The binder covered a patch of the RNA-binding protein Hfq made up of a helix, the strands beside it and a stretch of the C-terminal tail.

Target sequence: MARTPTNLQDAVLNQIRKGNIPVTVYLVNGVQLKGVIRAFDNFTVMLEHEGKQLMVYKHAISTVSPMRPVNYLPASANAEQRRPAPAEGPGGG

Starting antibody Fv: VH: QVQLQQSGTELKKPGASVKISCKATGYTFTNPYFEWIKQRPGHGLEWIGEILPKPGFTNYNENFKGKATFTANTSSNTVYMQLSSLTSEDSAVYYCARTSSYGAPEYWGQGTLVTVSA VL: DIVMTQSQKFMSTSVGDRVSVTCKASQNIGSFLAWYQEKPGQSPKTLIYSASKRHSGVPDRFTGSASGTDFTLTITNVQSEDLAEYFCQQYFTMTETFGGGTKLEIK

Modelled complex:
């Protein structure tokens, strides 16, 4: 994994984690978990909610919904000509 | 004003270890991560890894696993990096940095020079 | 790991000129690229984040742009205080990587 191009899932999870972006995690059983991603590996995501740690198995997750957009779009040819769609502000919290 | 204060210059012999401190003061950080970066003349900058002080999660560049170990003292807002089994290739300036809200190093410490010589 | 290549190790320019520092990523990294300035005797400072956004307090003569995996830091109206080494850095993956650096000399 670390020696090959990172897949989109890992790239997005990493940006959510490192950016301290709050998420809603939707489980396949319909449960919703709100929190901040603190760590993840190939099988698990560690979610912190109200000071409690939840270890969530990736196979139990249907959707991860970040509170603000994750900027994974390809870099534009010239940034001064275009701006991203409306966001809550530059890169963070 | 955000400030990161690192411990001073270290002179070490091969095979020894060294522990570098990095204390954060000033503005309240929105992102709790600390990062460590190595700079050797002519070799540019190399990311060593990161620590989330509470609860102590760490991620290391594969090239530094077994070489670097991160710890933290959250009550003093201080993180530490220990380098073990020093060789001449460990001679470098080591920076700590605080992670921005966009996910990259934003505020850098002044650097700590480590020199390893027989 | 993602390799960030700055093919120009040294550049020489004059006050008032325009100069472009280039950086190429070995794969698609989106807009997760930062530029740093390291002046002699000082620690690195952020110039650009998200490929094109200026960090707080950075003069508008510093501009970041991108095309695919090719990234450019452009400095217009170069000033004597711009004497520094410039690094690109990707933060797309967990293991962050830096370009080799470009030393800008001012005549």

All structures and outcomes here were computed rather than measured, so real binding may differ. H: and L: mark the binder's heavy and light chains, each numbered sequentially, and unprefixed residues belong to Hfq.

The first round put glutamine in place of H:Thr99, which rested against Lys18 from CDR-H3. With this edit, predicted binding improved, and the design became the running best. Glutamine only grazed Lys18, and H:Glu35 lost its salt bridge there. The gain may have come from a shifted pose, which let the H:Gly103 backbone hydrogen-bond to Lys18 and brought H:Pro55 against Met46.

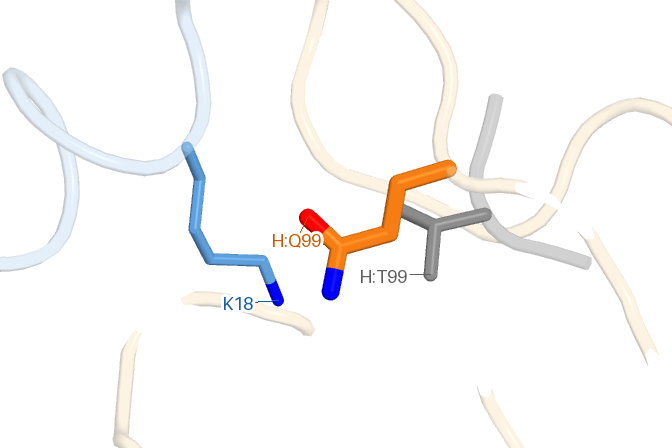
Glutamine in place of H:Thr99 beside Lys18, with the old side chain gray, the new one orange and the target blue. In every panel, a dashed line is a polar contact in that particular model; the text counts only contacts that most of the models share.

Next came phenylalanine in place of H:Pro55, the CDR-H2 residue touching Met46. Swapping it in was predicted to make a stronger binder, and it was kept. The ring lay against Glu48 and Gln53, while H:Lys54 gained a salt bridge to Glu48. The larger side chain probably covered these strands better.

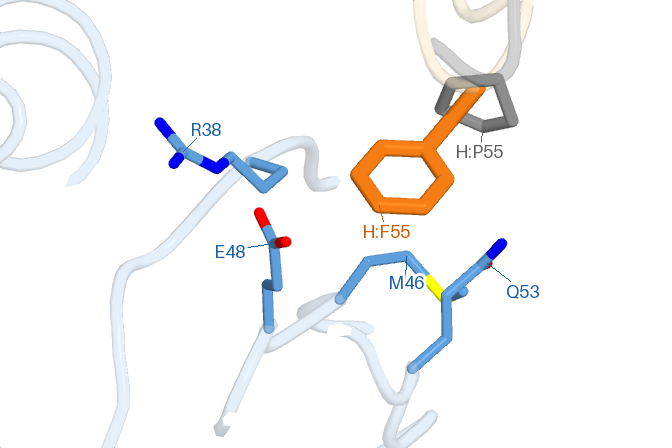
Phenylalanine in place of H:Pro55, with Arg38, Met46, Glu48 and Gln53.

Round three combined glutamine in place of H:Asn59, tryptophan in place of L:Ser31 and glutamine in place of L:Phe32. The asparagine had grazed Arg17 and the serine Leu73 and Ala75, while the phenylalanine lay against Gln15, Asn71 and Tyr72. The modelled hold was looser, and the edits were dropped. Tryptophan reached Ala75 and Ala79, but H:Gln59 made no lasting contact and L:Gln32 kept only Gln15, suggesting that the lost ring mattered.

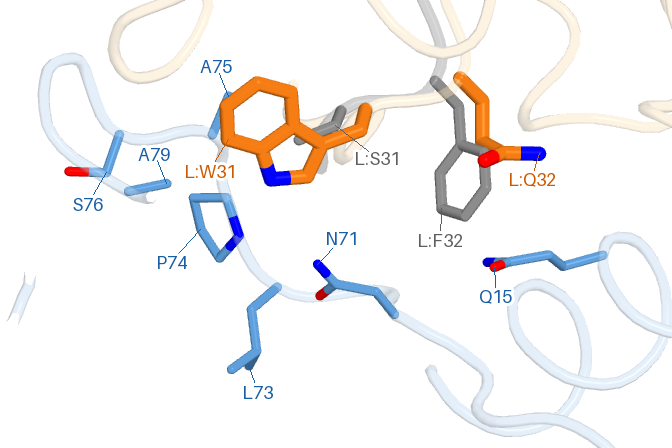
Tryptophan in place of L:Ser31 and glutamine in place of L:Phe32, with Gln15, Asn71, Ala75 and Ala79.

Round four tried serine in place of H:Asn31, aspartate in place of H:Gly103 and leucine in place of L:Ser52. The glycine backbone had bonded to Lys18; the asparagine had brushed Asn20 and Arg38, and the serine Ala79. With these edits, predicted binding weakened sharply, and none was kept. Both heavy-chain positions lost contact, and leucine merely skimmed Ala77. Disturbance around Lys18 was a plausible cause.

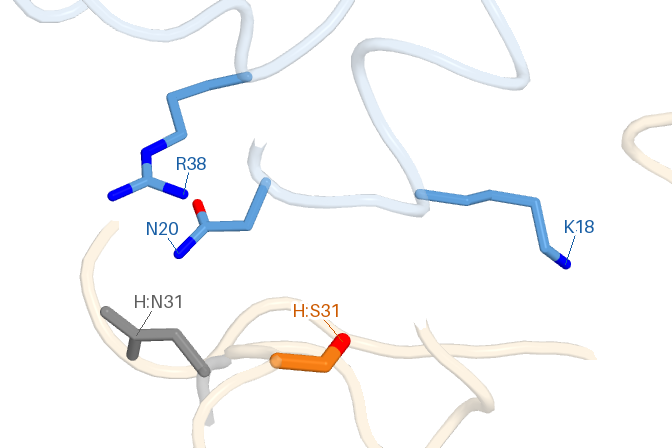
Serine in place of H:Asn31, with Lys18, Asn20 and Arg38.

Round five brought tyrosine in place of H:Pro32, aspartate in place of H:Leu52 and threonine in place of L:Phe92. Proline had grazed Asn20 and Arg38, leucine had leaned on Arg38, and phenylalanine had touched Ala11 while its backbone bonded to Asn14 and Gln15. Swapping these in gave a stronger predicted binder and a new running best. Tyrosine settled on Gly19 and Asn20, aspartate formed a salt bridge with Arg38, and threonine kept the Asn14 bond. H:Glu35 also regained Lys18. Better charge pairing probably helped, though the edits were not separated here.

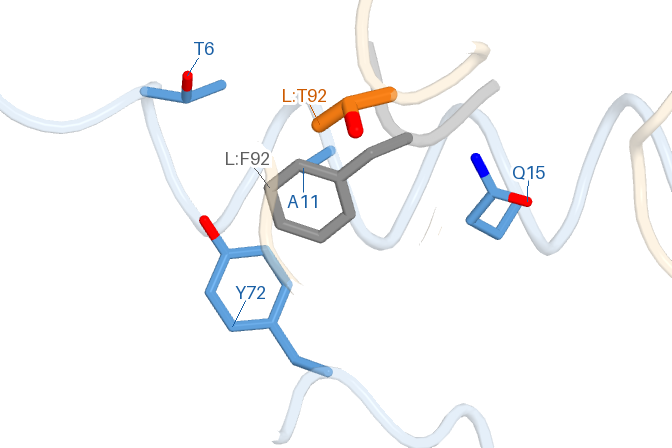
Threonine in place of L:Phe92, with Thr6, Ala11, Gln15 and Tyr72.

Round six set leucine in place of L:Gly30, aspartate in place of L:Tyr91 and histidine in place of L:Thr92. Glycine had skimmed Tyr72 and Pro74, tyrosine had pressed on Gln15 and Lys18, and threonine had bonded to Asn14. The computed hold was far looser, so the running best stood. Leucine made only glancing contacts, aspartate still engaged Gln15 and Lys18, and histidine traded Asn14 for Ala11. The pose moved, but no single contact explained so large a drop.

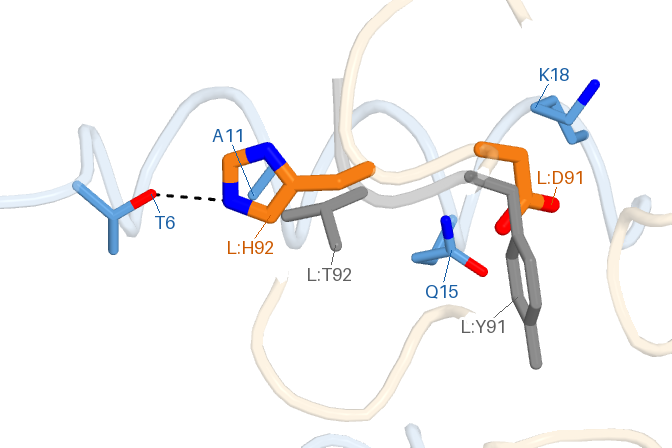
Aspartate in place of L:Tyr91 and histidine in place of L:Thr92, with Ala11, Gln15 and Lys18.

Round seven tested glutamate in place of H:Lys54, glycine in place of H:Tyr107 and lysine in place of L:Tyr91. H:Lys54 had paired with Glu48 and L:Tyr91 had touched Gln15 and Lys18, while H:Tyr107 had no stable partner. With these edits, predicted binding weakened greatly, and they were discarded. No reliable pose emerged, though like charges facing Glu48 and Lys18 could have been responsible.

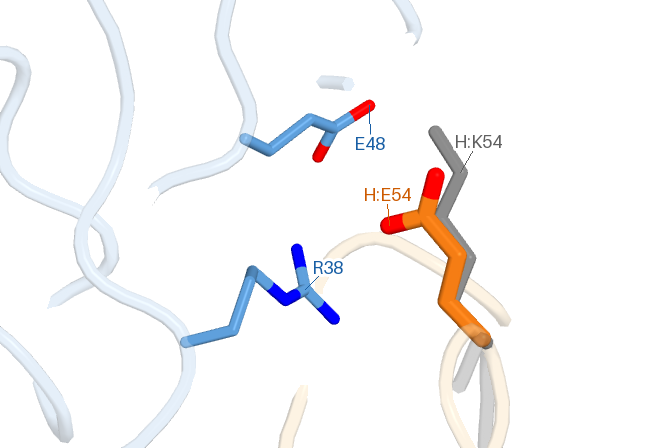
Glutamate in place of H:Lys54, laid onto the earlier pose beside Arg38 and Glu48.

Round eight put histidine in place of L:Phe32, which contacted Gln15, Val70, Asn71 and Tyr72 from CDR-L1. The swap was expected to leave a weaker binder and was not kept. Histidine retained Gln15 and Tyr72 and bonded to the Asn71 backbone, but lost Val70. As with glutamine earlier, a more polar side chain seemed to suit this site less well.

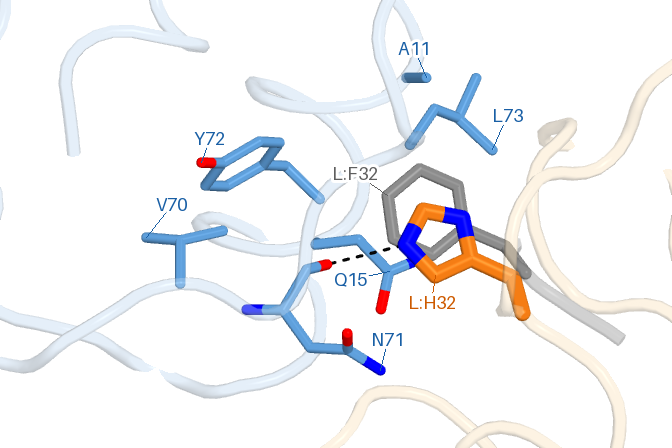
Histidine in place of L:Phe32, with Gln15, Val70, Asn71 and Tyr72.

The edit in round nine was isoleucine in place of L:Met94, which lay on Phe40 from CDR-L3. The predicted hold was neither tighter nor looser, so methionine stayed. Isoleucine also met Phe40, suggesting that either hydrophobic side chain sufficed.

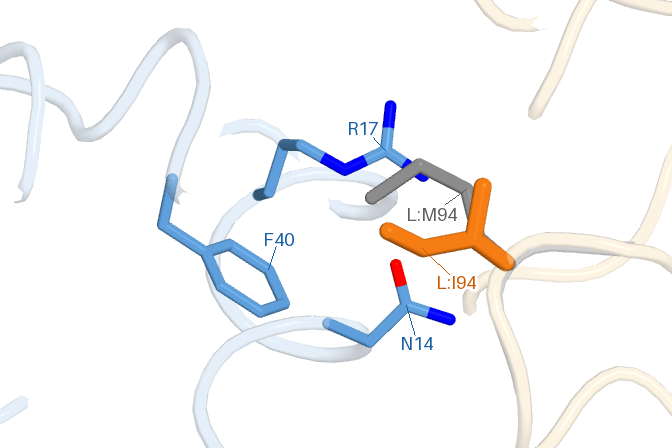
Isoleucine in place of L:Met94, with Asn14, Arg17 and Phe40.

Round ten tried aspartate in place of H:Asn31, whose backbone bonded to Asn20 from CDR-H1. With this edit, modelled binding held steady, and asparagine remained. The bond survived, presumably because it did not depend on the side chain.

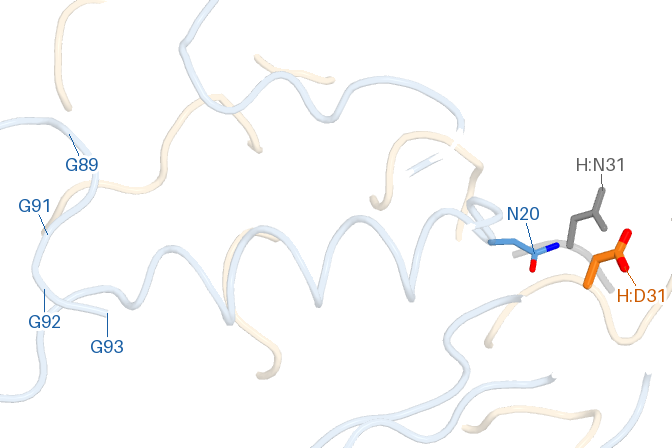
Aspartate in place of H:Asn31, with Asn20 and the target's C-terminal glycines.

Round eleven introduced tryptophan in place of H:Gln99, by now nestled against Lys18. Swapping it in left a weaker predicted binder, so glutamine stayed. Tryptophan touched Arg17 and Lys18, but the pose shifted and CDR-H1 lost contacts with Gly19 and Asn20. The ring may have been too bulky.

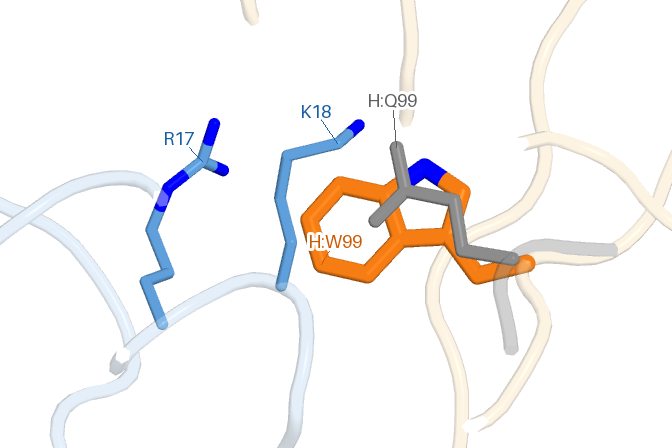
Tryptophan in place of H:Gln99, with Arg17 and Lys18.

Round twelve put glutamate in place of H:Arg98, a CDR-H3 residue without a lasting target contact. The computed hold was far looser, and the edit was dropped. No dependable pose was available to explain this; the arginine may have supported the loop's shape.

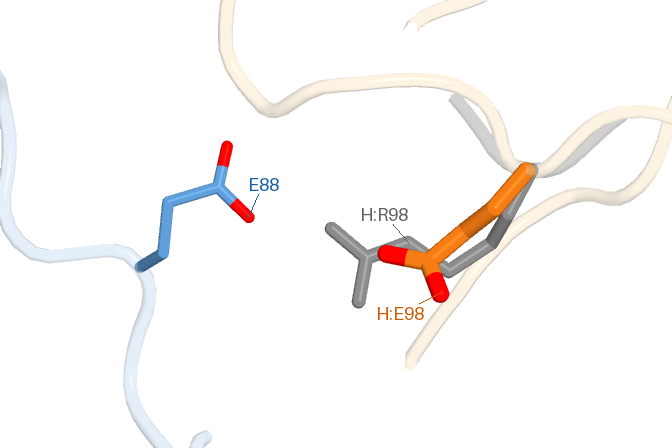
Glutamate in place of H:Arg98, laid onto the earlier pose with Glu88.

Round thirteen combined asparagine in place of H:Gly103, alanine in place of L:Ser31 and isoleucine in place of L:Tyr49. Glycine had bonded to Lys18, serine had engaged Asn71, Tyr72 and Pro74, and the framework tyrosine had no regular partner. With these edits, predicted binding weakened, leaving the running best unchanged. Asparagine added bonds to Gln15 and Gly19, and isoleucine stayed unengaged. Losing the hydrogen bonds to Lys18 and Asn71 perhaps outweighed the additions.

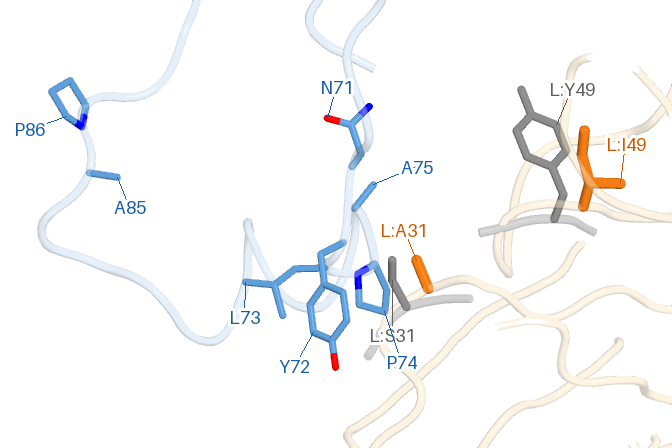
Alanine in place of L:Ser31 and isoleucine in place of L:Tyr49, with Asn71, Tyr72, Leu73 and Pro74.

Round fourteen tested aspartate in place of H:Asn31, proline in place of H:Tyr32 and tyrosine in place of L:Ser31. The heavy-chain pair had covered Gly19 and Asn20, and the serine had bonded to Asn71 and Tyr72. The swaps were predicted to leave a weaker binder and were set aside. Aspartate's backbone turned to Arg38, proline lost contact, and tyrosine moved onto Ala75. Since the aspartate alone had been neutral, the other edits were likelier causes.

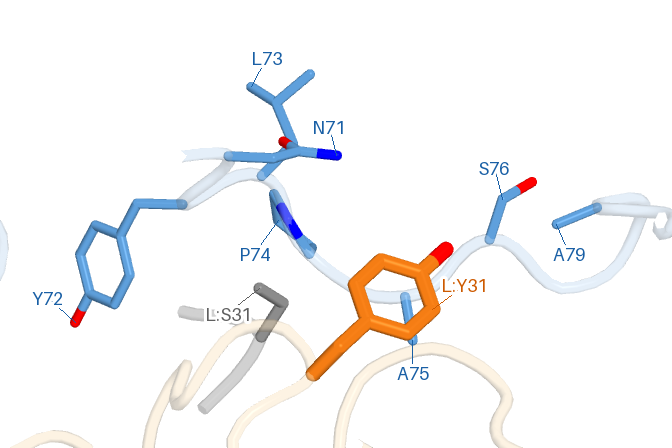
Tyrosine in place of L:Ser31, with Asn71, Tyr72, Pro74 and Ala75.

Round fifteen brought aspartate in place of L:Glu96, CDR-L3's salt-bridge partner for Lys18. The modelled hold was about the same, and glutamate stayed. The bridge persisted in a shifted pose, so charge apparently mattered more than length.

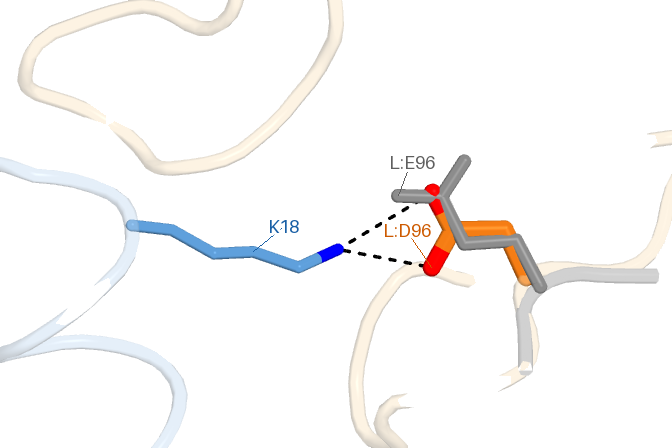
Aspartate in place of L:Glu96, with Lys18.

Round sixteen tried proline in place of H:Lys54, which lay along Arg38 and paired with Glu48. With this edit, predicted binding fell steeply, and lysine was retained. Proline made no stable contact. Losing the salt bridge probably hurt, consistent with round seven, and proline may also have strained CDR-H2.

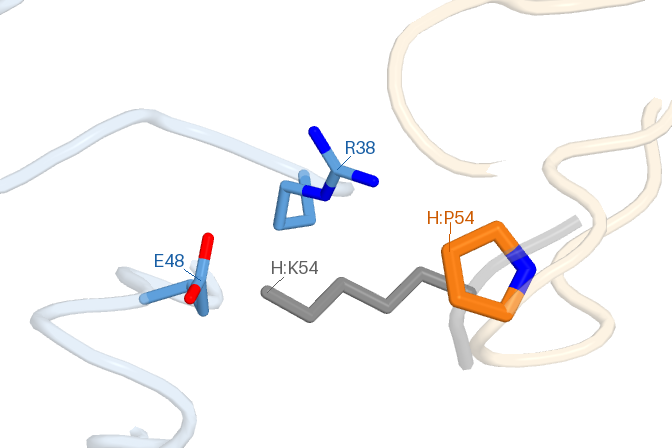
Proline in place of H:Lys54, with Arg38 and Glu48.

Round seventeen put threonine in place of H:Asp52, the salt-bridge partner of Arg38. Swapping it in left a far weaker predicted binder, so aspartate stayed. Threonine found no partner, and CDR-H1 lost contacts with Gly19, Asn20 and Arg38. The negative charge appeared to anchor this region, which would fit the gain in round five.

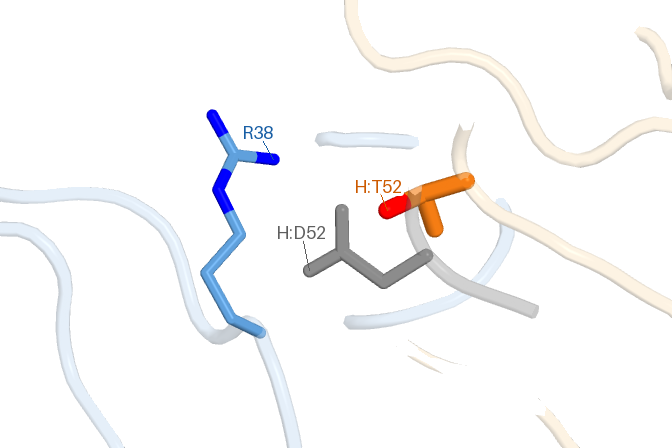
Threonine in place of H:Asp52, with Arg38.

The best design overall came from round five and carried H:Tyr32, H:Asp52, H:Phe55, H:Gln99 and L:Thr92. It was predicted to bind far better than the start, with a confidently modelled interface.

Final sequence: VH: QVQLQQSGTELKKPGASVKISCKATGYTFTNYYFEWIKQRPGHGLEWIGEIDPKFGFTNYNENFKGKATFTANTSSNTVYMQLSSLTSEDSAVYYCARQSSYGAPEYWGQGTLVTVSA VL: DIVMTQSQKFMSTSVGDRVSVTCKASQNIGSFLAWYQEKPGQSPKTLIYSASKRHSGVPDRFTGSASGTDFTLTITNVQSEDLAEYFCQQYTTMTETFGGGTKLEIK

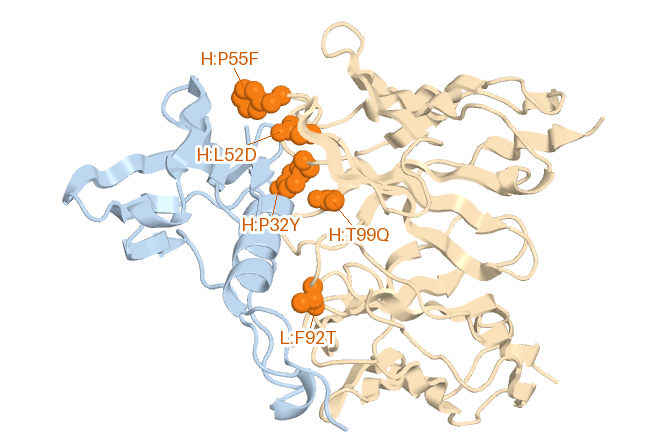
The final complex, with Hfq pale blue, the binder pale orange and side chains that differ from the start as orange spheres.

Against Hfq, the predictions favored matched charges: aspartate at H:52 for Arg38, lysine at H:54 for Glu48, and either acid at L:96 for Lys18. H:Glu35 and H:Glu50, never edited, also paired with Lys18 and Arg17 respectively. Around these charges, the predictions favored phenylalanine at H:55 and L:32, a mid-sized glutamine at H:99, and methionine or isoleucine at L:94. Support for H:Tyr32, H:Gly103, L:Ser31, L:Tyr91 and L:Thr92 came only from combined edits. The predictions argued against removing the charges at H:52 and H:54, crowding H:99, making L:32 polar, or reversing the charge of H:Arg98, even though that residue had no lasting contact with the target.